# Designing a minibinder against a Rhodoferax DUF72 protein

This site posed a problem of mixed chemistry: a mostly helical surface where aromatic and aliphatic side chains lay beside charged ones. The target was a DUF72 domain-containing protein from Rhodoferax sp. TS-BS-61-7, and the binder had 66 residues. All structures and binding effects described here were computed, and none was measured.

Target sequence: MTVAQGTVLYRGTWLAPGRKFPDGSWFTPIFDKAVQYVGHTKYGLTPNQLESSIPFIFKTQVRREATFIVLEQSHIAAFERAYHPRAWQHEWLPEDIGKAIAMLPDSEGVVGFYRPVTEEYFFYDPSAEIDLVGKWEGMEALTELARVQPAEFE

Starting binder: MSIEEAKKIFNSMSKKDQKKFLKVIDVLKKKYKGSNVTFDELLFKIFKAFGPYFKSLIKDYLKKKK

A model of the two together, with the target as the first chain:
């Protein structure tokens, strides 16, 4: 599966103030889904982490045409066999995915995975493949969250 | 976390941040349009959900004033 240069991808997260590039490796072409991750990521943070971070929604573009492996059930089964002692303990850490890519046939030039069920792209090395185009931070991100998922304020 | 604490936090924010906060309030009011949700109730809901973030924001603002 190939993705064209200039394709817009979004990521919602919580980071220290002043961050210029998104953390993590998972990006979505669906803005409102990235907004939902601002709410979702909050539940994974301690009160101290929330006090030291602010919400972001990052807008990025794919720097050049990029090739992804589409994650199918057969890929999941292969990853479970290859990483049996650890793969079943956590869904998809970047390190594990990178090792699993190296084990698949025809992995040359592949920069990550696409998950069709969740509509998410995983990048092995995001800094090599994407450029930051814009962001919503702080209360701007909370304004979008209020629009998309008002239940997060109850 | 009390409604009085939430009001104190809001009143301690900069005017710029208060304006941004009021945008969050306006969006939530539109989502709850079929109910009689007051400003004080929305203020309390936001601070209950995201209190640590807003307390951090105010700490930074008050440090700059000292």
């Amino acid at each position: 599966m190939t993705v064209a240069q200039g394709t817009v991808l979004y990521r919602g997260t919580w980071l220290a103030p002043g961050r210029k590039f998104p953390d993590g490796s998972w990006f979505t072409p669906i803005f409102d889904k990235a907004v939902q991750y601002v709410g979702h990521t909050k539940y994974g943070l301690t009160p101290n982490q929330l006090e030291s971070s602010i919400p972001f929604i990052f807008k990025t573009q794919v720097r050049r045409e990029a090739t992804f492996i589409v994650l199918e059930q057969s890929h999941i089964a292969a990853f479970e066999r290859a990483y049996h002692p650890r793969a079943w303990q956590h869904e998809w850490l970047p390190e594990d995915i990178g090792k699993a890519i190296a084990m698949l046939p025809d992995s040359e030039g592949v920069v990550g995975f696409y998950r069709p069920v969740t509509e998410e792209y995983f990048f092995y090395d995001p800094s090599a493949e994407i450029d930051l185009v814009g962001k919503w931070e702080g209360m701007e991100a909370l304004t979008e969250l209020a629009r998309v998922q008002p239940a997060e304020f109850e | 976390m009390s409604i009085e604490e939430a009001k104190k936090i809001f009143n301690s924010m900069s005017k710029k941040d208060q304006k941004k906060f009021l945008k969050v309030i306006d969006v939530l009011k539109k989502k709850y349009k079929g109910s009689n949700v007051t400003f004080d109730e929305l203020l309390f809901k936001i601070f209950k959900a995201f209190g640590p973030y807003f307390k951090s924001l105010i700490k930074d603002y008050l440090k700059k004033k000292k």

The binder met the target mainly through helix 2, helix 4 and the loop leading into helix 4. Each variant was made from, and compared with, the best design so far, called the template. Edits always refer to binder residues.

## Phe21 to Tyr and Pro52 to Glu

Phe21 to Tyr with Pro52 to Glu was predicted to be severely damaging. Phe21 in helix 2 had rested on target Met139, and Pro52 in helix 4 on target Pro47 and Leu50. The variant had no reliable binding pose. Both edits brought polar groups to nonpolar contacts, so either could have been responsible.

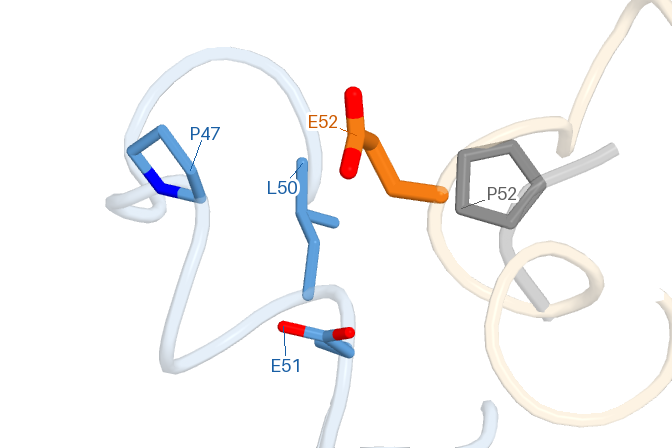
Pro52 to Glu beside target Pro47, Leu50 and Glu51, with the old side chain gray, the new one orange and target residues blue. Here and below, any dashes link polar atoms that lie close in one sampled model; a bond that most other predictions lack is treated as absent in the text.

## Lys20 to Gly and Phe21 to Val

The calculation favored Lys20 to Gly with Phe21 to Val, and this variant became the template. Both helix 2 residues had lain against target Met139. Val21 kept that contact, Gly20 only grazed target Met139 and Thr143, and binder Met13 lost its contact with the methionine. Smaller side chains may have eased crowding, though the contacts alone did not explain the gain.

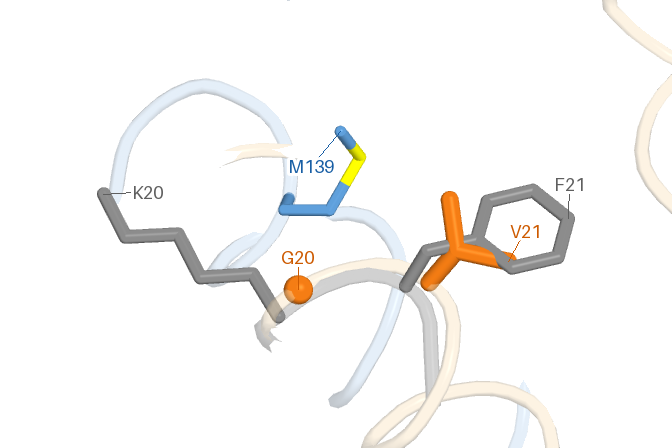
Lys20 to Gly and Phe21 to Val beside target Met139.

## Lys59 to Arg and Leu62 to Gln

Lys59 to Arg with Leu62 to Gln was predicted to be advantageous, and both helix 4 edits were carried forward. Lys59 had lacked a steady partner, whereas Arg59 formed a salt bridge with target Glu51. Position 62 made no lasting target contact before or after. Binder Tyr53 also gained a hydrogen bond to the backbone of target Met139. Arginine's broad guanidinium group pairs well with a carboxylate and plausibly helped, but neither edit was tested alone.

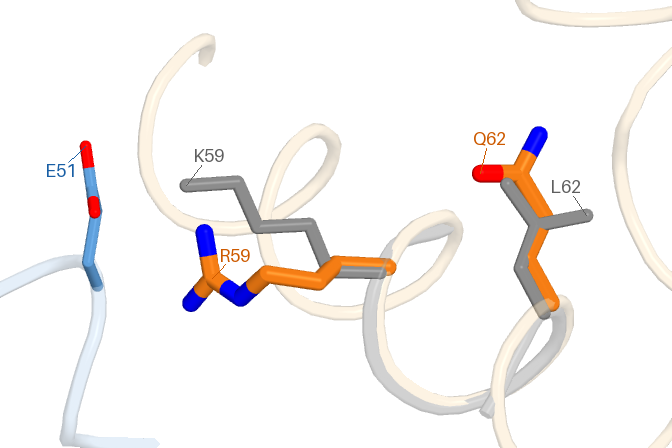
Lys59 to Arg and Leu62 to Gln, with target Glu51.

## Val27 to Met and Pro52 to Val

Val27 to Met with Pro52 to Val was strongly disfavored. In helix 2, Met27 added target Thr143 to valine's contacts with target Ala146 and Arg147, while Val52 lost target Pro47. Binder Lys31 also let go of target Arg147, and binder Ile46 of target Phe153, suggesting a shift across the interface.

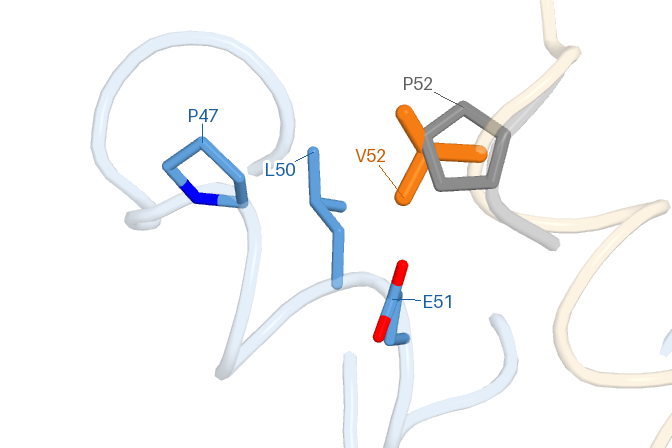
Pro52 to Val beside target Pro47, Leu50 and Glu51.

## Lys31 to Met and Tyr53 to Arg

The calculation heavily disfavored Lys31 to Met with Tyr53 to Arg. Lys31 in helix 2 had hydrogen-bonded to the backbone of target Arg147, and Tyr53 in helix 4 had nestled among target Trp14, Ile54, Pro55, Gly138 and Leu142. No dependable complex emerged. Methionine's side chain cannot donate that bond, and arginine probably placed a charge in nonpolar surroundings.

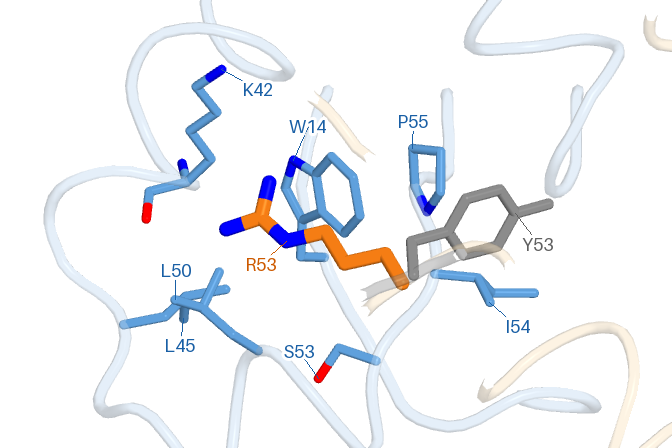
Tyr53 to Arg among target residues including Trp14, Ile54 and Pro55.

## Val24 to His and Ile46 to Met

Val24 to His with Ile46 to Met was predicted to be very damaging. Val24 in helix 2 had fitted against target Leu142, Thr143 and Phe153, and Ile46 in helix 3 had touched the same phenylalanine. The binder could no longer be placed with confidence. Histidine may have been too large or polar, and methionine too flexible.

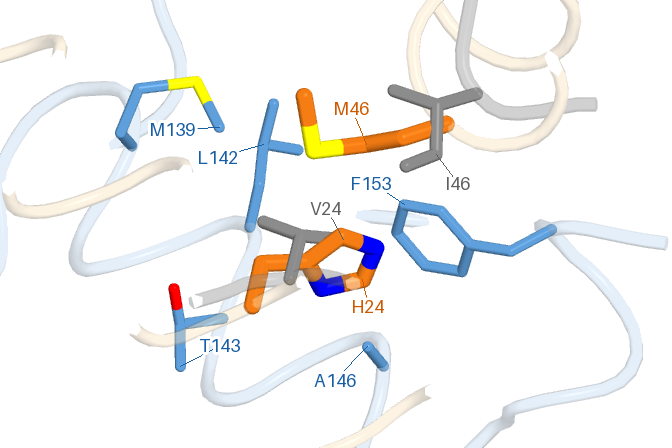
Val24 to His and Ile46 to Met near target Leu142, Thr143 and Phe153.

## Val24 to Phe and Ile46 to Tyr

Val24 to Phe with Ile46 to Tyr was also strongly disfavored. Two aromatic rings replaced the branched side chains beside target Phe153, and the pose became uncertain. Since phenylalanine is nonpolar, excess bulk seemed a likelier cause than polarity at position 24, although Tyr46 could equally have been at fault.

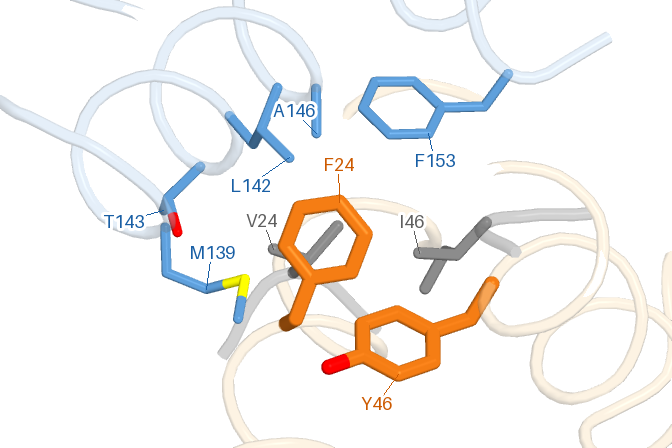
Val24 to Phe and Ile46 to Tyr laid onto the template's pose, near target Leu142, Thr143 and Phe153.

## Pro52 to Phe and Arg59 to Asn

Pro52 to Phe with Arg59 to Asn was disfavored by the calculation. Phe52 kept target Leu50 but exchanged target Pro47 and Glu51 for Trp14 and Lys42. The short, neutral Asn59 lost the salt bridge to target Glu51, and binder Lys55 and Ser56 lost their bonds to that residue too. The new aromatic packing apparently did not repay the loss of this polar network.

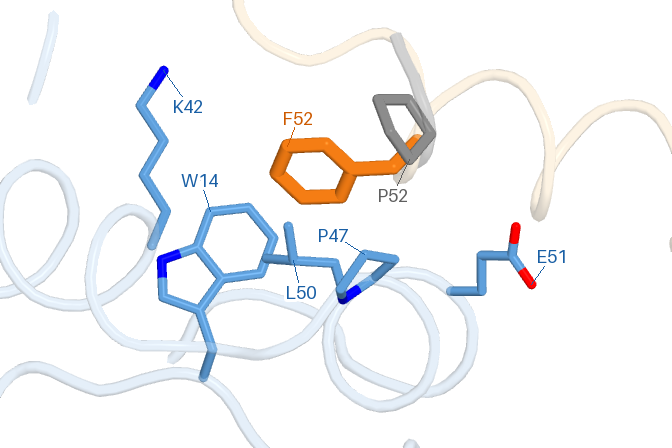
Pro52 to Phe with target Trp14, Lys42, Pro47, Leu50 and Glu51.

## Val21 to Pro and Phe54 to Leu

Combining Val21 to Pro with Phe54 to Leu was predicted to be highly damaging. Both positions still touched target Met139, but Leu54 in helix 4 no longer reached target Leu142. Binder Val24, Ile46 and Tyr53 lost packing as well. Proline may have distorted helix 2, and the smaller leucine may have left a gap.

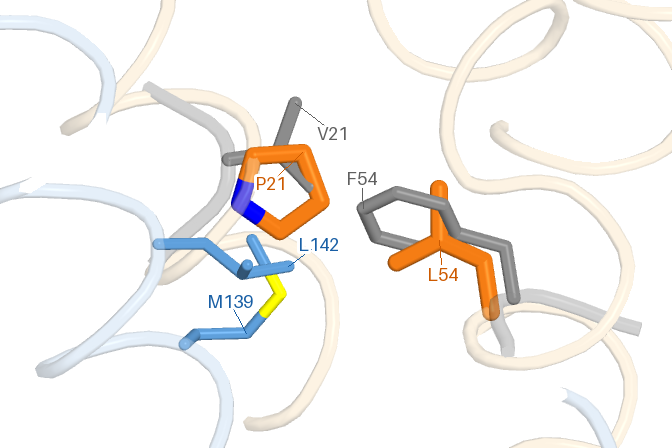
Phe54 to Leu and Val21 to Pro beside target Met139 and Leu142.

## Phe50 to Ile and Lys55 to Gln

The calculation strongly disfavored Phe50 to Ile with Lys55 to Gln. From its loop, Phe50 had spanned target Trp14, Lys42, Leu142, Leu145 and Phe153, and isoleucine missed the last two. Gln55 in helix 4 gave up lysine's salt bridge to target Glu51, while binder Tyr53 and Phe54 also shed contacts. Both poorer filling and lost charge pairing could have contributed.

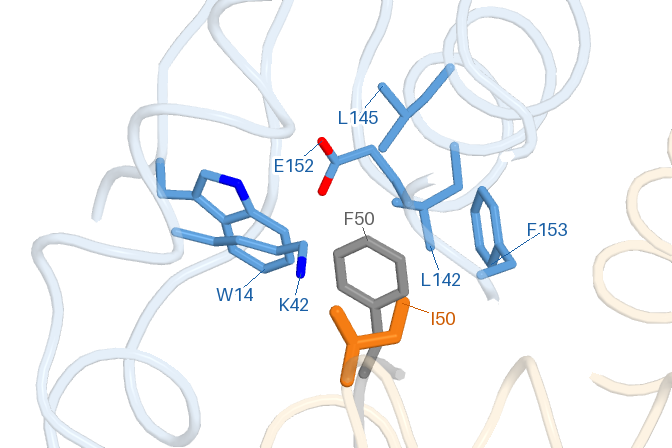
Phe50 to Ile among target Trp14, Lys42, Leu142, Leu145 and Phe153.

## Leu28 to Tyr and Pro52 to Arg

Leu28 to Tyr with Pro52 to Arg was predicted to be severely damaging. Leu28 in helix 2 had sat against target Ala146, Pro150 and Phe153, and Pro52 against target Pro47, Leu50 and Glu51. No convincing pose remained, perhaps because larger, more polar side chains did not fit these mostly nonpolar patches.

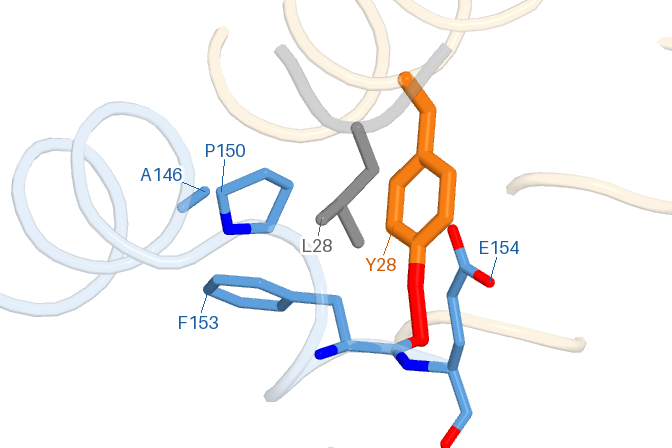
Leu28 to Tyr near target Ala146, Pro150, Phe153 and Glu154.

## Val27 to Ala and Tyr32 to Met

Val27 to Ala with Tyr32 to Met was predicted to be tolerated, making little difference, and the template was kept. Ala27 only brushed target Ala146 and Arg147, where valine had packed, and loop residue Met32 retained just a trace of tyrosine's contact with target Glu154. These contacts therefore seemed to contribute little.

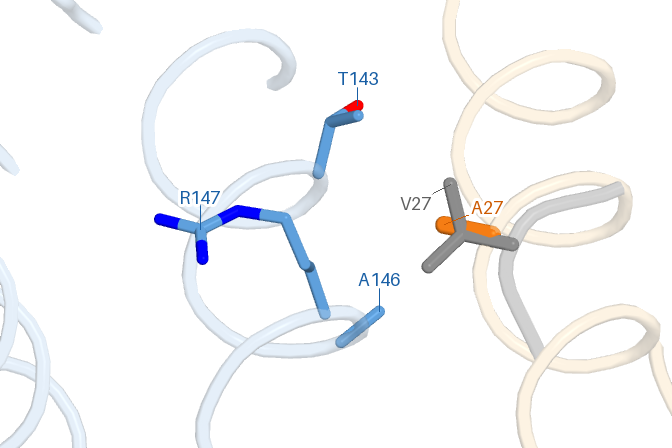
Val27 to Ala beside target Thr143, Ala146 and Arg147.

## Lys45 to Arg and Lys55 to Arg

The calculation was essentially neutral toward Lys45 to Arg with Lys55 to Arg, and neither was adopted. Position 45 in helix 3 still skimmed target Phe153 and Glu154. Arg55 preserved the salt bridge to target Glu51, suggesting that either positive residue served. Binder Tyr53 lost its hydrogen bond to target Met139 without evident net cost.

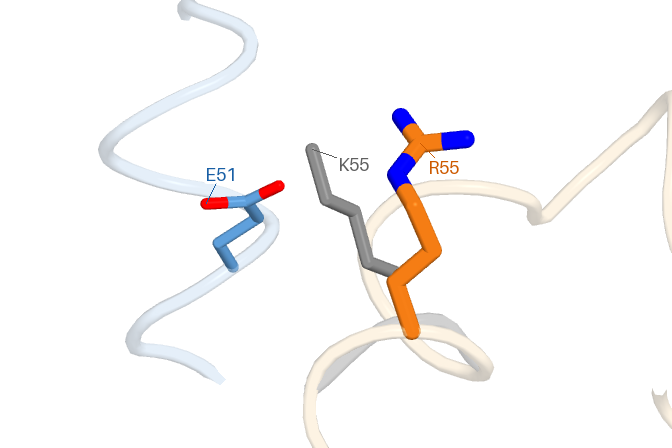
Lys55 to Arg beside target Glu51.

## Asp17 to Tyr and Val24 to Lys

Asp17 to Tyr with Val24 to Lys was heavily disfavored. Asp17 in helix 2 had leaned on target Met139, and Val24 on target Leu142, Thr143 and Phe153. The variant gave no trustworthy pose. A long, charged lysine probably suited valine's place poorly, though a role for Tyr17 could not be excluded.

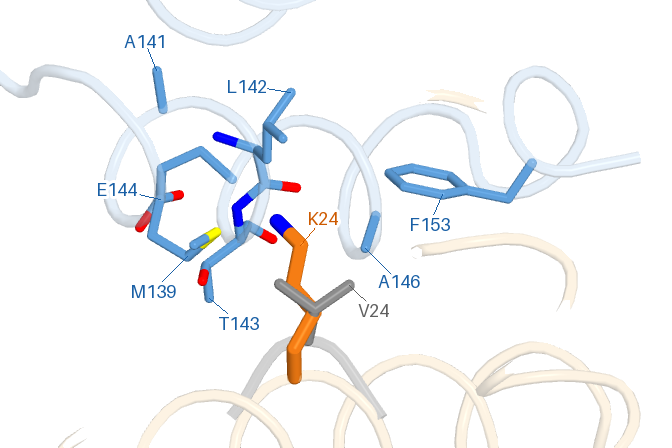
Val24 to Lys laid onto the template's pose, near target Leu142, Thr143 and Phe153.

## Phe50 to Met and Ser56 to Ala

Phe50 to Met with Ser56 to Ala was predicted to be very damaging. Met50 kept most of the ring's partners but lost target Leu145, and binder Ile46 parted from target Phe153. Ala56 in helix 4 still touched target Glu51 but lacked serine's hydrogen bond to its backbone. The missing ring, the missing hydroxyl or both may have mattered.

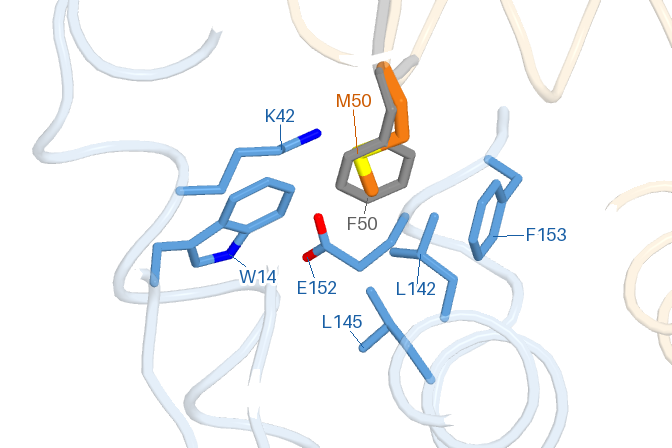
Phe50 to Met among target Trp14, Lys42, Leu142, Leu145 and Phe153.

## Lys48 to Gln and Phe50 to Arg

The calculation sharply disfavored Lys48 to Gln with Phe50 to Arg. Lys48 in helix 3 had no steady target partner, whereas Phe50 had occupied a largely hydrophobic pocket. The pose became unreliable, plausibly because arginine brought positive charge into that pocket beside target Lys42.

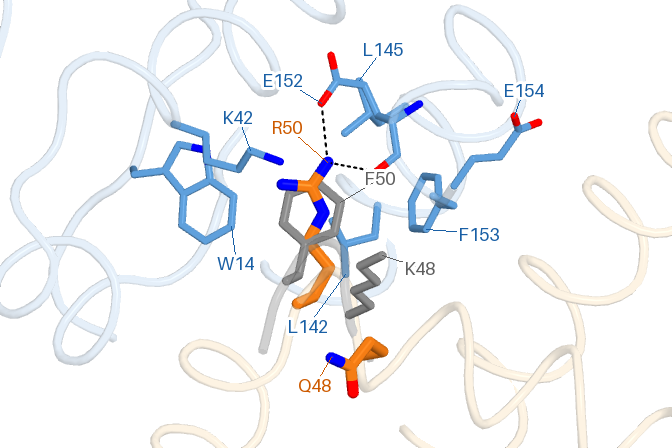
Phe50 to Arg and Lys48 to Gln, with target residues including Trp14, Lys42 and Phe153.

## Phe50 to Ile and Arg59 to Tyr

Phe50 to Ile with Arg59 to Tyr was predicted to be severely damaging. The edits removed both the ring beside target Trp14 and Phe153 and a charge paired with target Glu51. No credible complex was found, possibly because two anchoring regions were weakened at once.

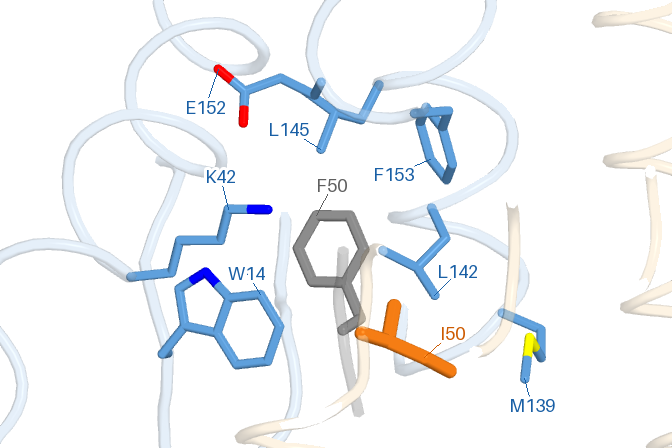
Phe50 to Ile among target residues including Trp14, Leu142, Leu145 and Phe153.

## What this target wants from a binder

The best design carried Lys20 to Gly, Phe21 to Val, Lys59 to Arg and Leu62 to Gln, and the calculation strongly favored it over the start.

Final binder: MSIEEAKKIFNSMSKKDQKGVLKVIDVLKKKYKGSNVTFDELLFKIFKAFGPYFKSLIRDYQKKKK

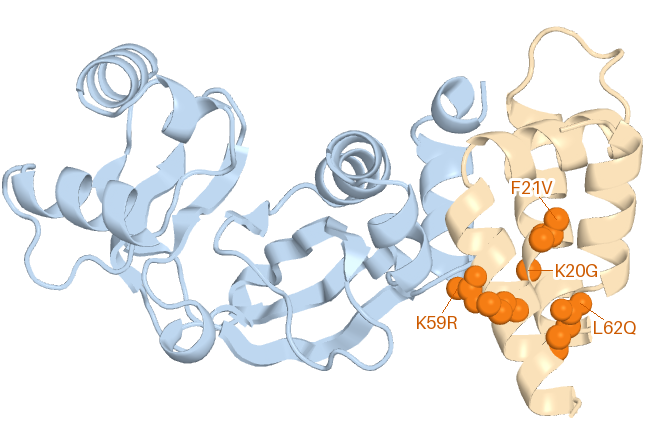
The final complex, with the target pale blue, the binder pale orange and side chains that differ from the start as orange spheres.

Because edits came in pairs, preferences at single positions remained inferences. The predictions favored an aromatic core of binder Phe50, Tyr53 and Phe54 over the patch formed by target Trp14, Met139, Leu142 and Phe153. Around it they favored aliphatic side chains at binder Val24, Leu28 and Ile46, proline at 52, and the small Gly20 and Val21 together near target Met139.

Among polar contacts, the predictions favored positive residues at binder positions 55 and 59 and serine at 56, all engaging target Glu51, along with binder Lys31 reaching the backbone of target Arg147. Binder positions 27, 32 and 45 tolerated some change. The calculations argued against charge at binder positions 24, 50, 52 and 53, added bulk at 24 and 28, giving up the core rings, and removing the partners of target Glu51.